# Notes on a helical minibinder for a bacterial phosphatase

The target is a protein-tyrosine-phosphatase from Deinococcaceae.

Target sequence: MKVLTVCLGNICRSPLAEVLVRKAFQDAGIEATVDSAGTGDWHLGELPDPRARKVAADHGIALTHPARQLSAQDFSDFDHILVMDEQNLRTVKKLQPTTSKARVKMIRDFDPLGKGAVPDPYYGTDEDFQVVWTMLERAANGFAASVAEQQTVQL

Starting binder, 86 residues: QRRLERIRAALAKQLSAALEELRGARNLEDLDKVMNAIHRMMHRAYERYEDSPSLMALLKDFHRDFTSVYNERADRFEAEEEARRF

The two are predicted to dock like this:
Amino acid sequence: MKVLTVCLGNICRSPLAEVLVRKAFQDAGIEATVDSAGTGDWHLGELPDPRARKVAADHGIALTHPARQLSAQDFSDFDHILVMDEQNLRTVKKLQPTTSKARVKMIRDFDPLGKGAVPDPYYGTDEDFQVVWTMLERAANGFAASVAEQQTVQL
Amino acid sequence: QRRLERIRAALAKQLSAALEELRGARNLEDLDKVMNAIHRMMHRAYERYEDSPSLMALLKDFHRDFTSVYNERADRFEAEEEARRF
């Protein structure tokens, strides 16, 4: 199972989603590779935002993955691409080759408390990053549960 | 203080103009192009003014408005395209 999380800059939302999806799969006993990328190029090579690193560190998780841009190869390398908001979704689907089998969905499609976007906290405060963490944790756990259920049915 | 108020007024005028440009987009391609330019403008403003709570509050308020307008306009354009197929 290979999962890519995608947002605009790959410094706030998708690095948090990456580690939370990885944790959710580990907790469910599912073997997976998880990575993240951005649709934009503003932050290439940067570490995740200090506020994102702080909220992850408060939960015992380090964010060390430098920002990178989504590439055509990603559509071949990953089974699932989880985006954060509607513009991400439109951009990724526009870039997806017709030969790609990668499933592209908004990560909050798996949030039991409701579908929608994960808001971009870049212009906000530490509180906004805590809201994003909680939202992504729910969605990541919901995604892992859906994969576990699908594997059981497909025996 | 007076310098900050002048900067805030100029920034608000720039952001308001960008919001009107987004509202005026003619199709999905134009909408995305304008929104990406807005993202670049907003990131530059953040880098310059991140130490000012007043200017950051302005950026946060406009970011919410840009996102809302983008989504409403995108949904409408997509609905129009789907209706043409039937």
């Amino acid at each position: 199972m290979k999962v890519l999380t995608v947002c605009l800059g790959n410094i706030c939302r998708s690095p948090l989603a990456e580690v939370l999806v990885r944790k959710a799969f580990q907790d469910a006993g599912i073997e997976a590779t998880v990575d993240s990328a951005g649709t934009g190029d503003w932050h290439l090579g940067e570490l995740p935002d200090p506020r994102a690193r702080k909220v992850a560190a408060d939960h015992g998780i380090a964010l060390t993955h430098p920002a990178r841009q989504l590439s055509a190869q990603d559509f071949s390398d990953f089974d699932h691409i989880l985006v954060m908001d509607e513009q991400n979704l439109r951009t990724v689907k526009k870039l997806q080759p017709t030969t790609s089998k990668a499933r592209v969905k908004m990560i909050r499609d798996f949030d039991p408390l409701g579908k929608g976007a994960v808001p971009d906290p870049y212009y906000g405060t530490d509180e906004d990053f805590q809201v994003v963490w909680t939202m992504l944790e729910r969605a990541a756990n919901g995604f892992a549960a859906s994969v576990a259920e699908q594997q059981t049915v497909q025996l | 203080q007076r310098r900050l108020e002048r900067i805030r007024a100029a920034l608000a005028k720039q952001l308001s103009a960008a919001l009107e440009e987004l509202r005026g987009a003619r199709n999905l391609e134009d909408l995305d192009k304008v929104m990406n330019a807005i993202h670049r403008m907003m990131h530059r403003a953040y880098e310059r003014y991140e130490d000012s709570p007043s200017l950051m509050a302005l950026l946060k308020d406009f970011h919410r408005d840009f996102t809302s307008v983008y989504n409403e306009r995108a949904d409408r354009f997509e609905a129009e395209e789907e209706a043409r197929r039937f």

Every structure, contact and verdict on binding below is computed from predicted models; nothing here has been measured.

## Helices 2 and 3 against Tyr123 and Gln87

The first round makes two replacements in the binder, Tyr46→Phe on helix 2 and Tyr70→Lys on helix 3. In the starting design, Tyr46 hydrogen-bonds to the target's Arg51 and packs against its Tyr122 and Tyr123, while Tyr70 lies against the target's Gln87. Together, the replacements are predicted to be strongly damaging, and the starting design remains the working design. The model gives no reliable placement for the new side chains, so there are no new contacts to read. Phenylalanine keeps the ring at 46 but has no hydroxyl to bond with Arg51, which may contribute; the pair cannot be separated.

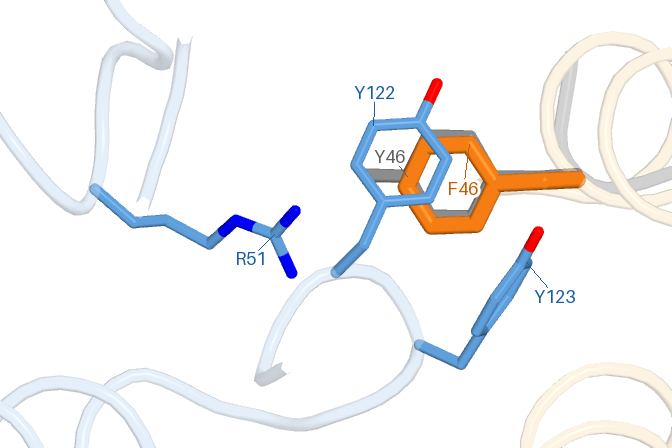
Binder Tyr46→Phe, with the old side chain in gray and the new one in orange, laid onto the earlier design's pose beside target residues Arg51, Tyr122 and Tyr123 in blue. Dashes in these pictures mark polar contacts in a single prediction; only those that persist from model to model count as bonds in the text.

The next round joins Glu29→Asp and His43→Ile, both on helix 2. Glu29 has no lasting contact with the target. His43 is busy: it packs on the target's Trp42, His43, Tyr122 and Tyr123, hydrogen-bonds to that His43 and Tyr123, and makes a further hydrogen bond to Tyr123 through its own backbone. The pair is predicted to be advantageous and becomes the working design. Asp29 now forms a salt bridge with the target's Lys94, and Ile43 packs on Trp42 while keeping the backbone bond to Tyr123. The gain comes despite fewer contacts at 43. A nonpolar side chain probably suits Trp42, and the new charge pair may help too, but the round does not show which replacement matters more.

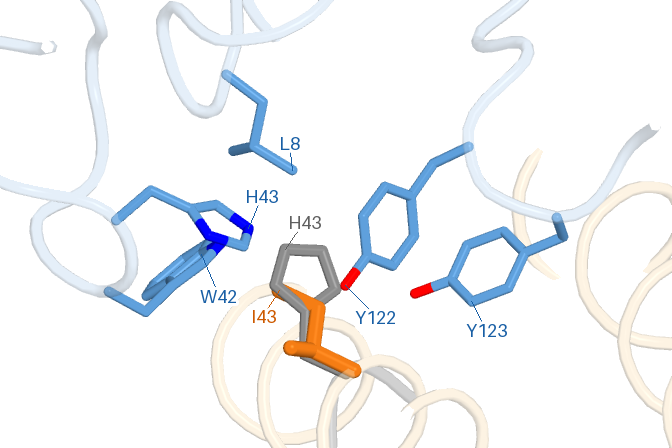
Binder His43→Ile beside target residues Leu8, Trp42, His43, Tyr122 and Tyr123.

Met42→Asp on helix 2 and Lys60→Asn on helix 3 follow. Met42 packs on the target's Tyr123, and Lys60 forms a salt bridge with the target's Asp128. This combination is predicted to be severely damaging, so the working design stands. Neither new side chain can be placed with confidence. One plausible cause is the negative charge that aspartate puts where a nonpolar side chain had met an aromatic ring, though the round cannot isolate it.

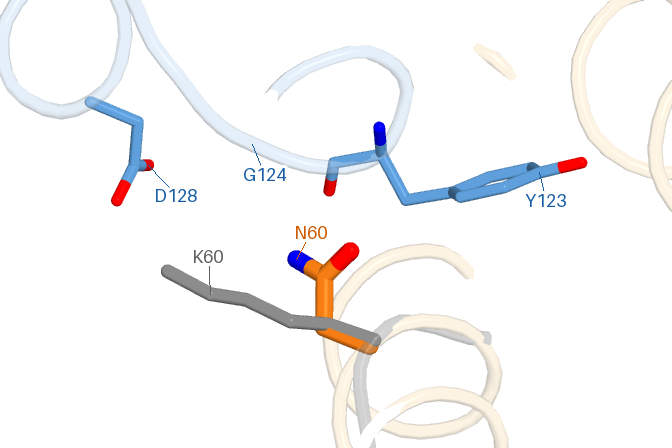
Binder Lys60→Asn, laid onto the earlier design's pose, beside target residues Tyr123, Gly124 and Asp128.

Two neighbors on helix 3 change next: Tyr70→Phe and Asn71→Asp. Tyr70 packs on the target's Gln87, and Asn71 on the target's Glu86. The outcome is predicted to be heavily damaging, and neither replacement is kept. Once more the modelled contacts are too uncertain to interpret. Asp71 would bring a negative charge toward the negative Glu86, a likely handicap, but the loss may equally involve position 70.

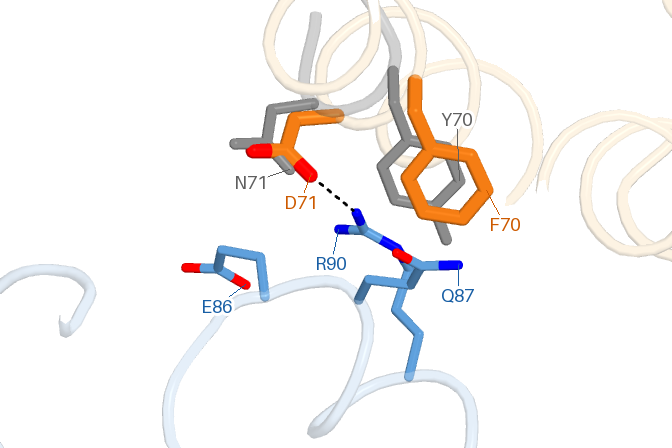
Binder Tyr70→Phe and Asn71→Asp beside target residues Glu86, Gln87 and Arg90.

## Helix 2 near Arg51 and Glu46

Tyr46→Gln is tried alone. The tyrosine it removes holds the hydrogen bond to the target's Arg51 and packs on Tyr122 and Tyr123. On its own, this replacement is predicted to be strongly damaging, and the working design keeps its tyrosine. Gln46 still packs on both target tyrosines and gains a hydrogen bond to Tyr122, but the bond to Arg51 is gone. The likely reading is that glutamine, lacking an aromatic ring, does not make up for what tyrosine provides.

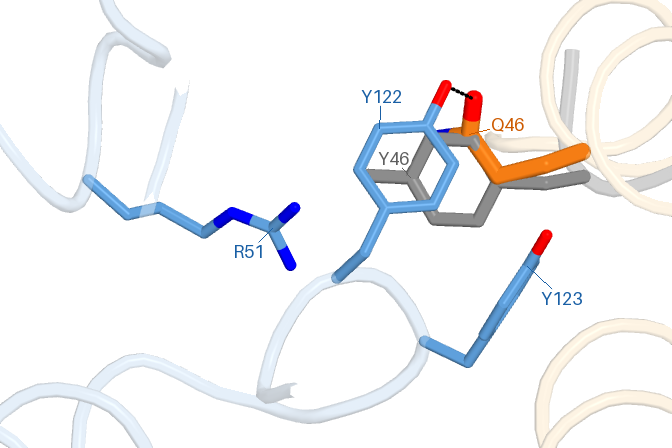
Binder Tyr46→Gln beside target residues Arg51, Tyr122 and Tyr123.

One position along, Glu47→Lys reverses a charge. Glu47 only grazes the target's Tyr122. The replacement is predicted to be advantageous, and it joins the working design. Lys47 forms a salt bridge with the target's Glu46, so the simplest inference is that a positive side chain suits this acidic neighbor better than a negative one.

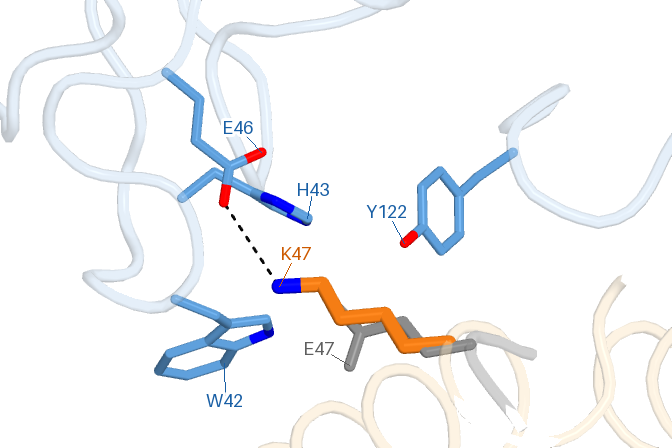
Binder Glu47→Lys beside target residues Trp42, His43, Glu46 and Tyr122.

## The loop after helix 2, and helix 3 at Arg90

Asp51→Lys, in the loop, is paired with Ala74→Gly on helix 3. Asp51 has no stable contact with the target, and Ala74 makes only slight contact with the target's Arg90. Together they are predicted to be advantageous, and both are carried forward. Yet Lys51 also finds no stable partner, Gly74 touches Arg90 as lightly as alanine did, and the binder's His63 stops packing on the target's Asp120. The contacts do not explain the gain.

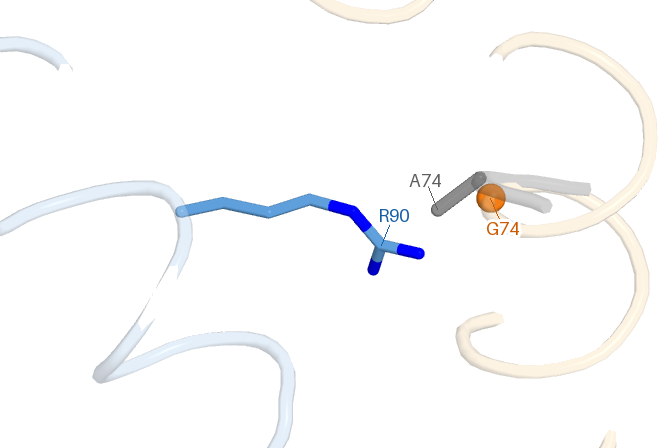
Binder Ala74→Gly beside target residue Arg90.

Asn36→Phe on helix 2 is then combined with Tyr70→Phe on helix 3. In the working design Asn36 hydrogen-bonds to the target's Gln87; Tyr70 packs on Gln87 and now also hydrogen-bonds to Arg90. The pair is predicted to be damaging, and the working design is unchanged. Phe36 packs on the target's Leu8, Thr39, Trp42 and Thr91, and Phe70 on Gln87 and Arg90. Elsewhere, the binder's Asp32 bonds to Thr91 and pairs with Lys94, and Lys47 hydrogen-bonds to the backbone of Trp42. Against that, Ile43 loses its packing on the target's His43 and its backbone bond to Tyr123, and Glu78 no longer packs on Arg90. Added nonpolar contact apparently does not repay the lost polar bonds, although the share of each replacement is unknown.

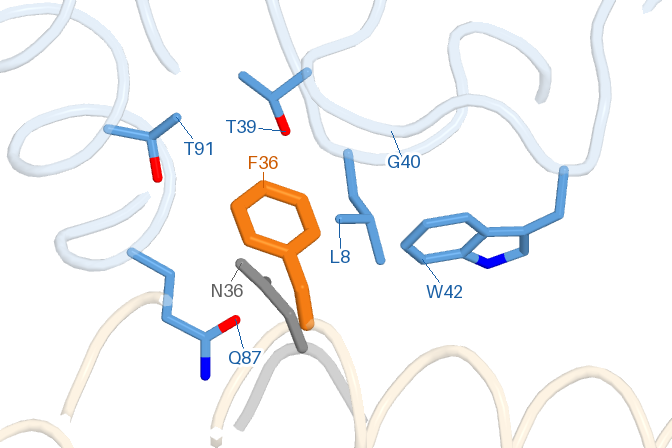
Binder Asn36→Phe beside target residues Leu8, Thr39, Gly40, Trp42, Gln87 and Thr91.

Tyr70→Phe appears again, this time with Met42→Ser. Met42 packs on the target's Tyr123, and Tyr70 has the same contacts with Gln87 and Arg90 as before. The combination is predicted to be very damaging and is set aside. No dependable contacts emerge for either new residue. Phenylalanine cannot supply the hydroxyl that tyrosine offers near Arg90, which may be part of the problem, but serine's part remains open.

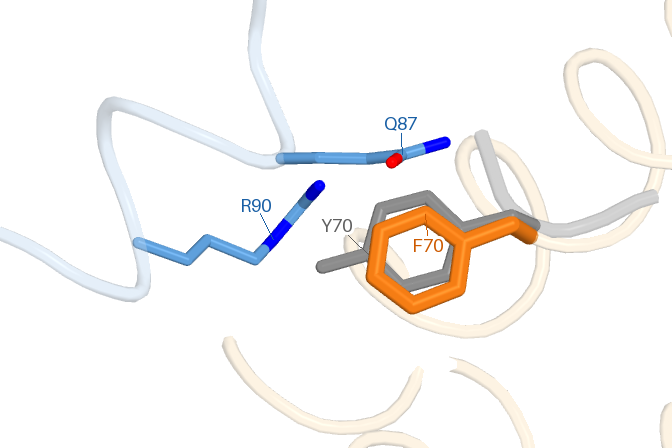
Binder Tyr70→Phe beside target residues Gln87 and Arg90.

## Tyr122 and Tyr123, and the Glu86–Arg90 pair

Position 46 returns with Tyr46→Asp, a lone replacement of the residue that bonds to Arg51 and packs on Tyr122 and Tyr123. It is predicted to be damaging, though less so than glutamine at the same place, and the tyrosine stays. Asp46 hydrogen-bonds to Tyr122 and packs on both target tyrosines, but makes no contact with Arg51. Around it, the binder's Lys60 packs on Tyr123 and Gly124 and His63 on Asp120, while Met56 loses Tyr123. As with glutamine, the missing ring and the lost Arg51 bond are the probable costs.

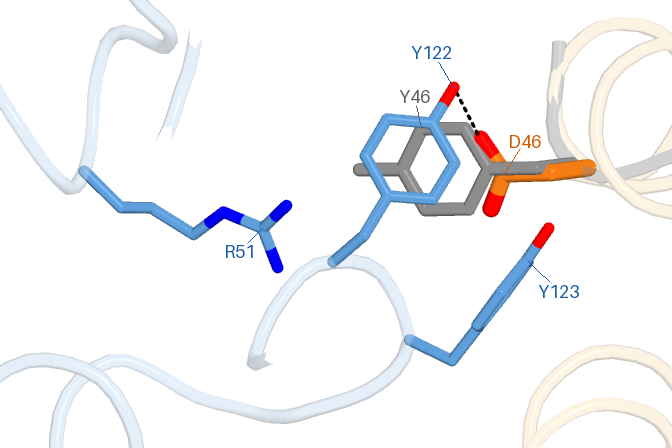
Binder Tyr46→Asp beside target residues Arg51, Tyr122 and Tyr123.

Another round pairs Tyr46→Phe with Glu78→Arg. Tyr46 has its usual contacts, and Glu78, on helix 3, packs on the target's Arg90 and forms a salt bridge with it. The two replacements are predicted to be strongly damaging, so neither enters the working design. Phe46 still packs on Tyr122 and Tyr123 but loses Arg51. Arg78 pairs with the target's Glu86 while sitting close to the like-charged Arg90. The binder's Leu28 and Asp32 gain contacts with Arg90, and Lys47 bonds to the backbone of Trp42; Ile43 loses the target's His43, Met56 loses Tyr123 and Asn71 loses Glu86. Repulsion at Arg90 and the missing hydroxyl at 46 are both reasonable suspects.

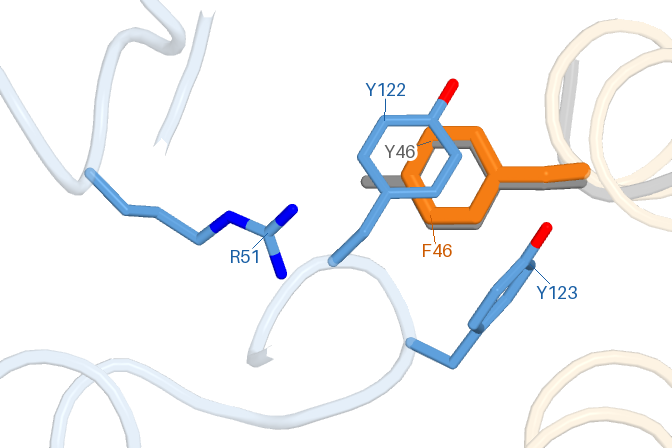
Binder Tyr46→Phe beside target residues Arg51, Tyr122 and Tyr123.

Met42→Ser now comes with Asp75→Arg on helix 3. Met42 packs on the target's Tyr123. Asp75 forms a salt bridge with Arg90 but also lies near the like-charged Glu86. This pair is predicted to be tolerated, with essentially no change, and the working design is retained. Ser42 still packs on Tyr123 and adds a hydrogen bond to it, while Arg75 switches its salt bridge to Glu86. Asp32 gains Lys94 and Lys47 the backbone of Trp42, whereas Asn36 loses Gln87 and Ile43 loses the target's His43. Exchanging one charge pair for another may explain the balance.

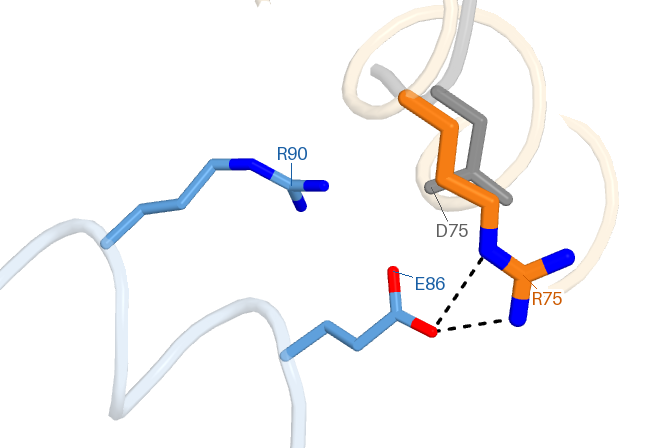
Binder Asp75→Arg beside target residues Glu86 and Arg90.

## Leu8 and Trp42, Asp128, and Lys94

His39→Asp is a single replacement on helix 2. His39 packs on the target's Leu8 and Trp42 and hydrogen-bonds to Gln87. The change is predicted to be damaging, and histidine is kept. Asp39 makes the same listed contacts, but nearby Met35 and Asn36 both lose Gln87, and Ile43 loses the target's His43. A negative charge probably fits less well against the nonpolar Leu8 and Trp42.

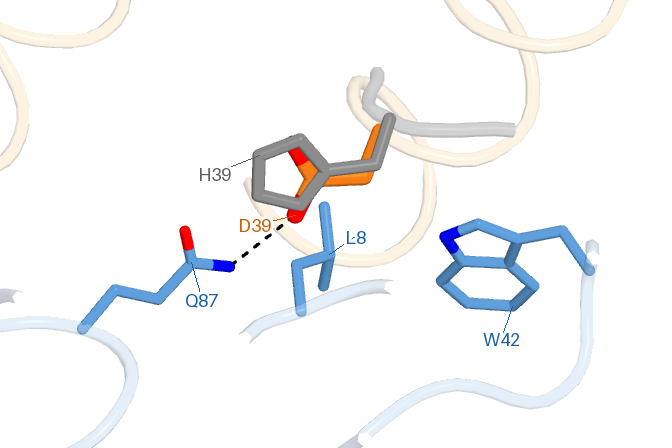
Binder His39→Asp beside target residues Leu8, Trp42 and Gln87.

Lys60→Gln, also alone, removes the helix 3 residue that forms a salt bridge with the target's Asp128. It is predicted to be tolerated, neither better nor worse, and lysine stays in the working design. Gln60 gives up Asp128 but packs on Tyr123 and hydrogen-bonds to its backbone, while Ile43 loses the target's His43. The new polar contact may offset the lost charge pair.

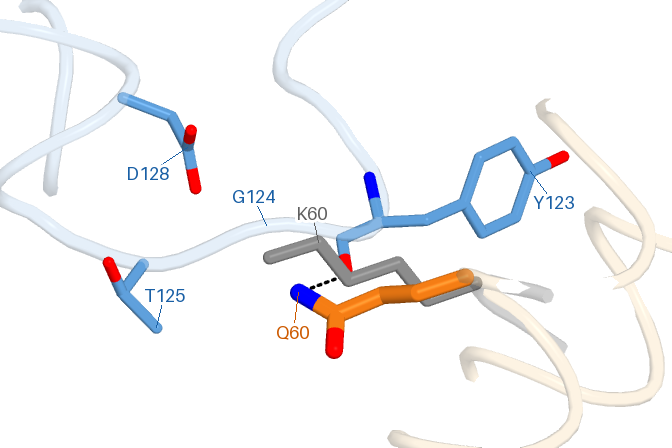
Binder Lys60→Gln beside target residues Tyr123, Gly124, Thr125 and Asp128.

Asp29→Trp and Met35→His are made together on helix 2. Asp29 holds the salt bridge with the target's Lys94, and Met35 packs on Gln87. They are predicted to be highly damaging, and the working design is left as it was. Trp29 finds no stable contact, though His35 still packs on Gln87. Asp32 takes up the pairing with Lys94 and His63 packs on Asp120, but Asn36 and His39 lose their bonds to Gln87, and Ile43 loses its backbone bond to Tyr123. The uncharged tryptophan cannot replace Asp29's salt bridge, but that alone hardly accounts for so large a drop.

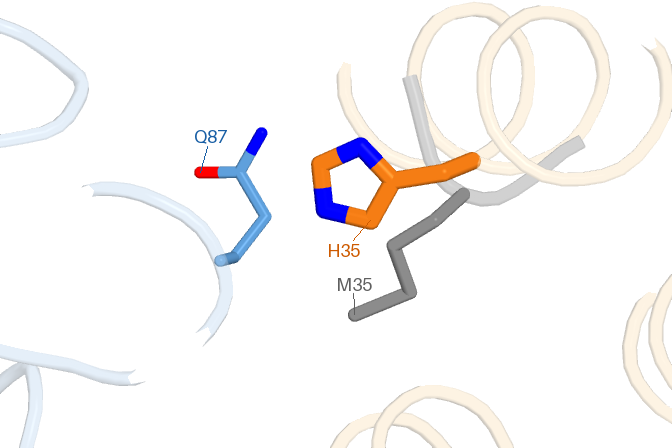
Binder Met35→His beside target residue Gln87.

## What this target wants from a binder

The best design carries Glu29→Asp, His43→Ile, Glu47→Lys, Asp51→Lys and Ala74→Gly, and is predicted to bind far better than the starting one.

Final binder: QRRLERIRAALAKQLSAALEELRGARNLDDLDKVMNAIHRMMIRAYKRYEKSPSLMALLKDFHRDFTSVYNERGDRFEAEEEARRF

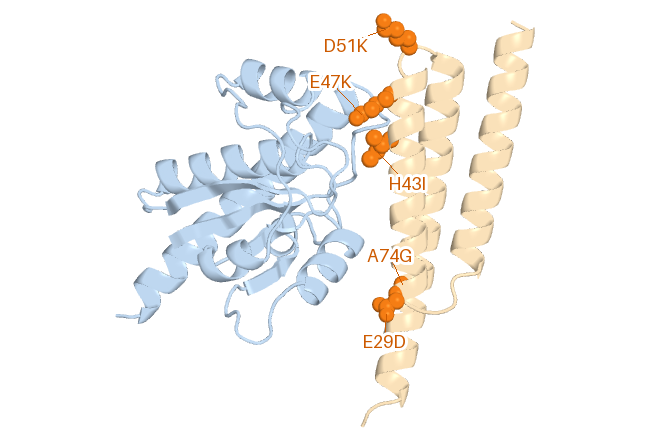
The whole final complex, target in pale blue and binder in pale orange, with the side chains that differ from the start shown as orange spheres.

The predictions favor tyrosine at binder position 46, where it combines an aromatic ring against the target's Tyr122 and Tyr123 with a hydrogen bond to Arg51. Glutamine and aspartate each fail there alone; phenylalanine fails only in company, so its own cost is less certain. Tyrosine also looks preferable at 70, near Gln87 and Arg90, although every replacement there was tested with another.

Beside Leu8 and Trp42, the predictions favor histidine over aspartate at 39. Isoleucine at 43 belongs to a favorable pair. At 42, facing Tyr123, methionine serves well and serine can be tolerated in one setting; aspartate appears only in a damaging pair and is best avoided.

Charge should answer charge: lysine at 47 for the target's Glu46, probably aspartate at 29 for Lys94, and glutamate at 78 for Arg90. Position 75 seems more flexible, since the target offers both Arg90 and Glu86, and position 60 accepts lysine or glutamine. The benefit linked to Lys51 and Gly74 has no visible contact behind it, so it is a result to keep rather than a rule to reuse.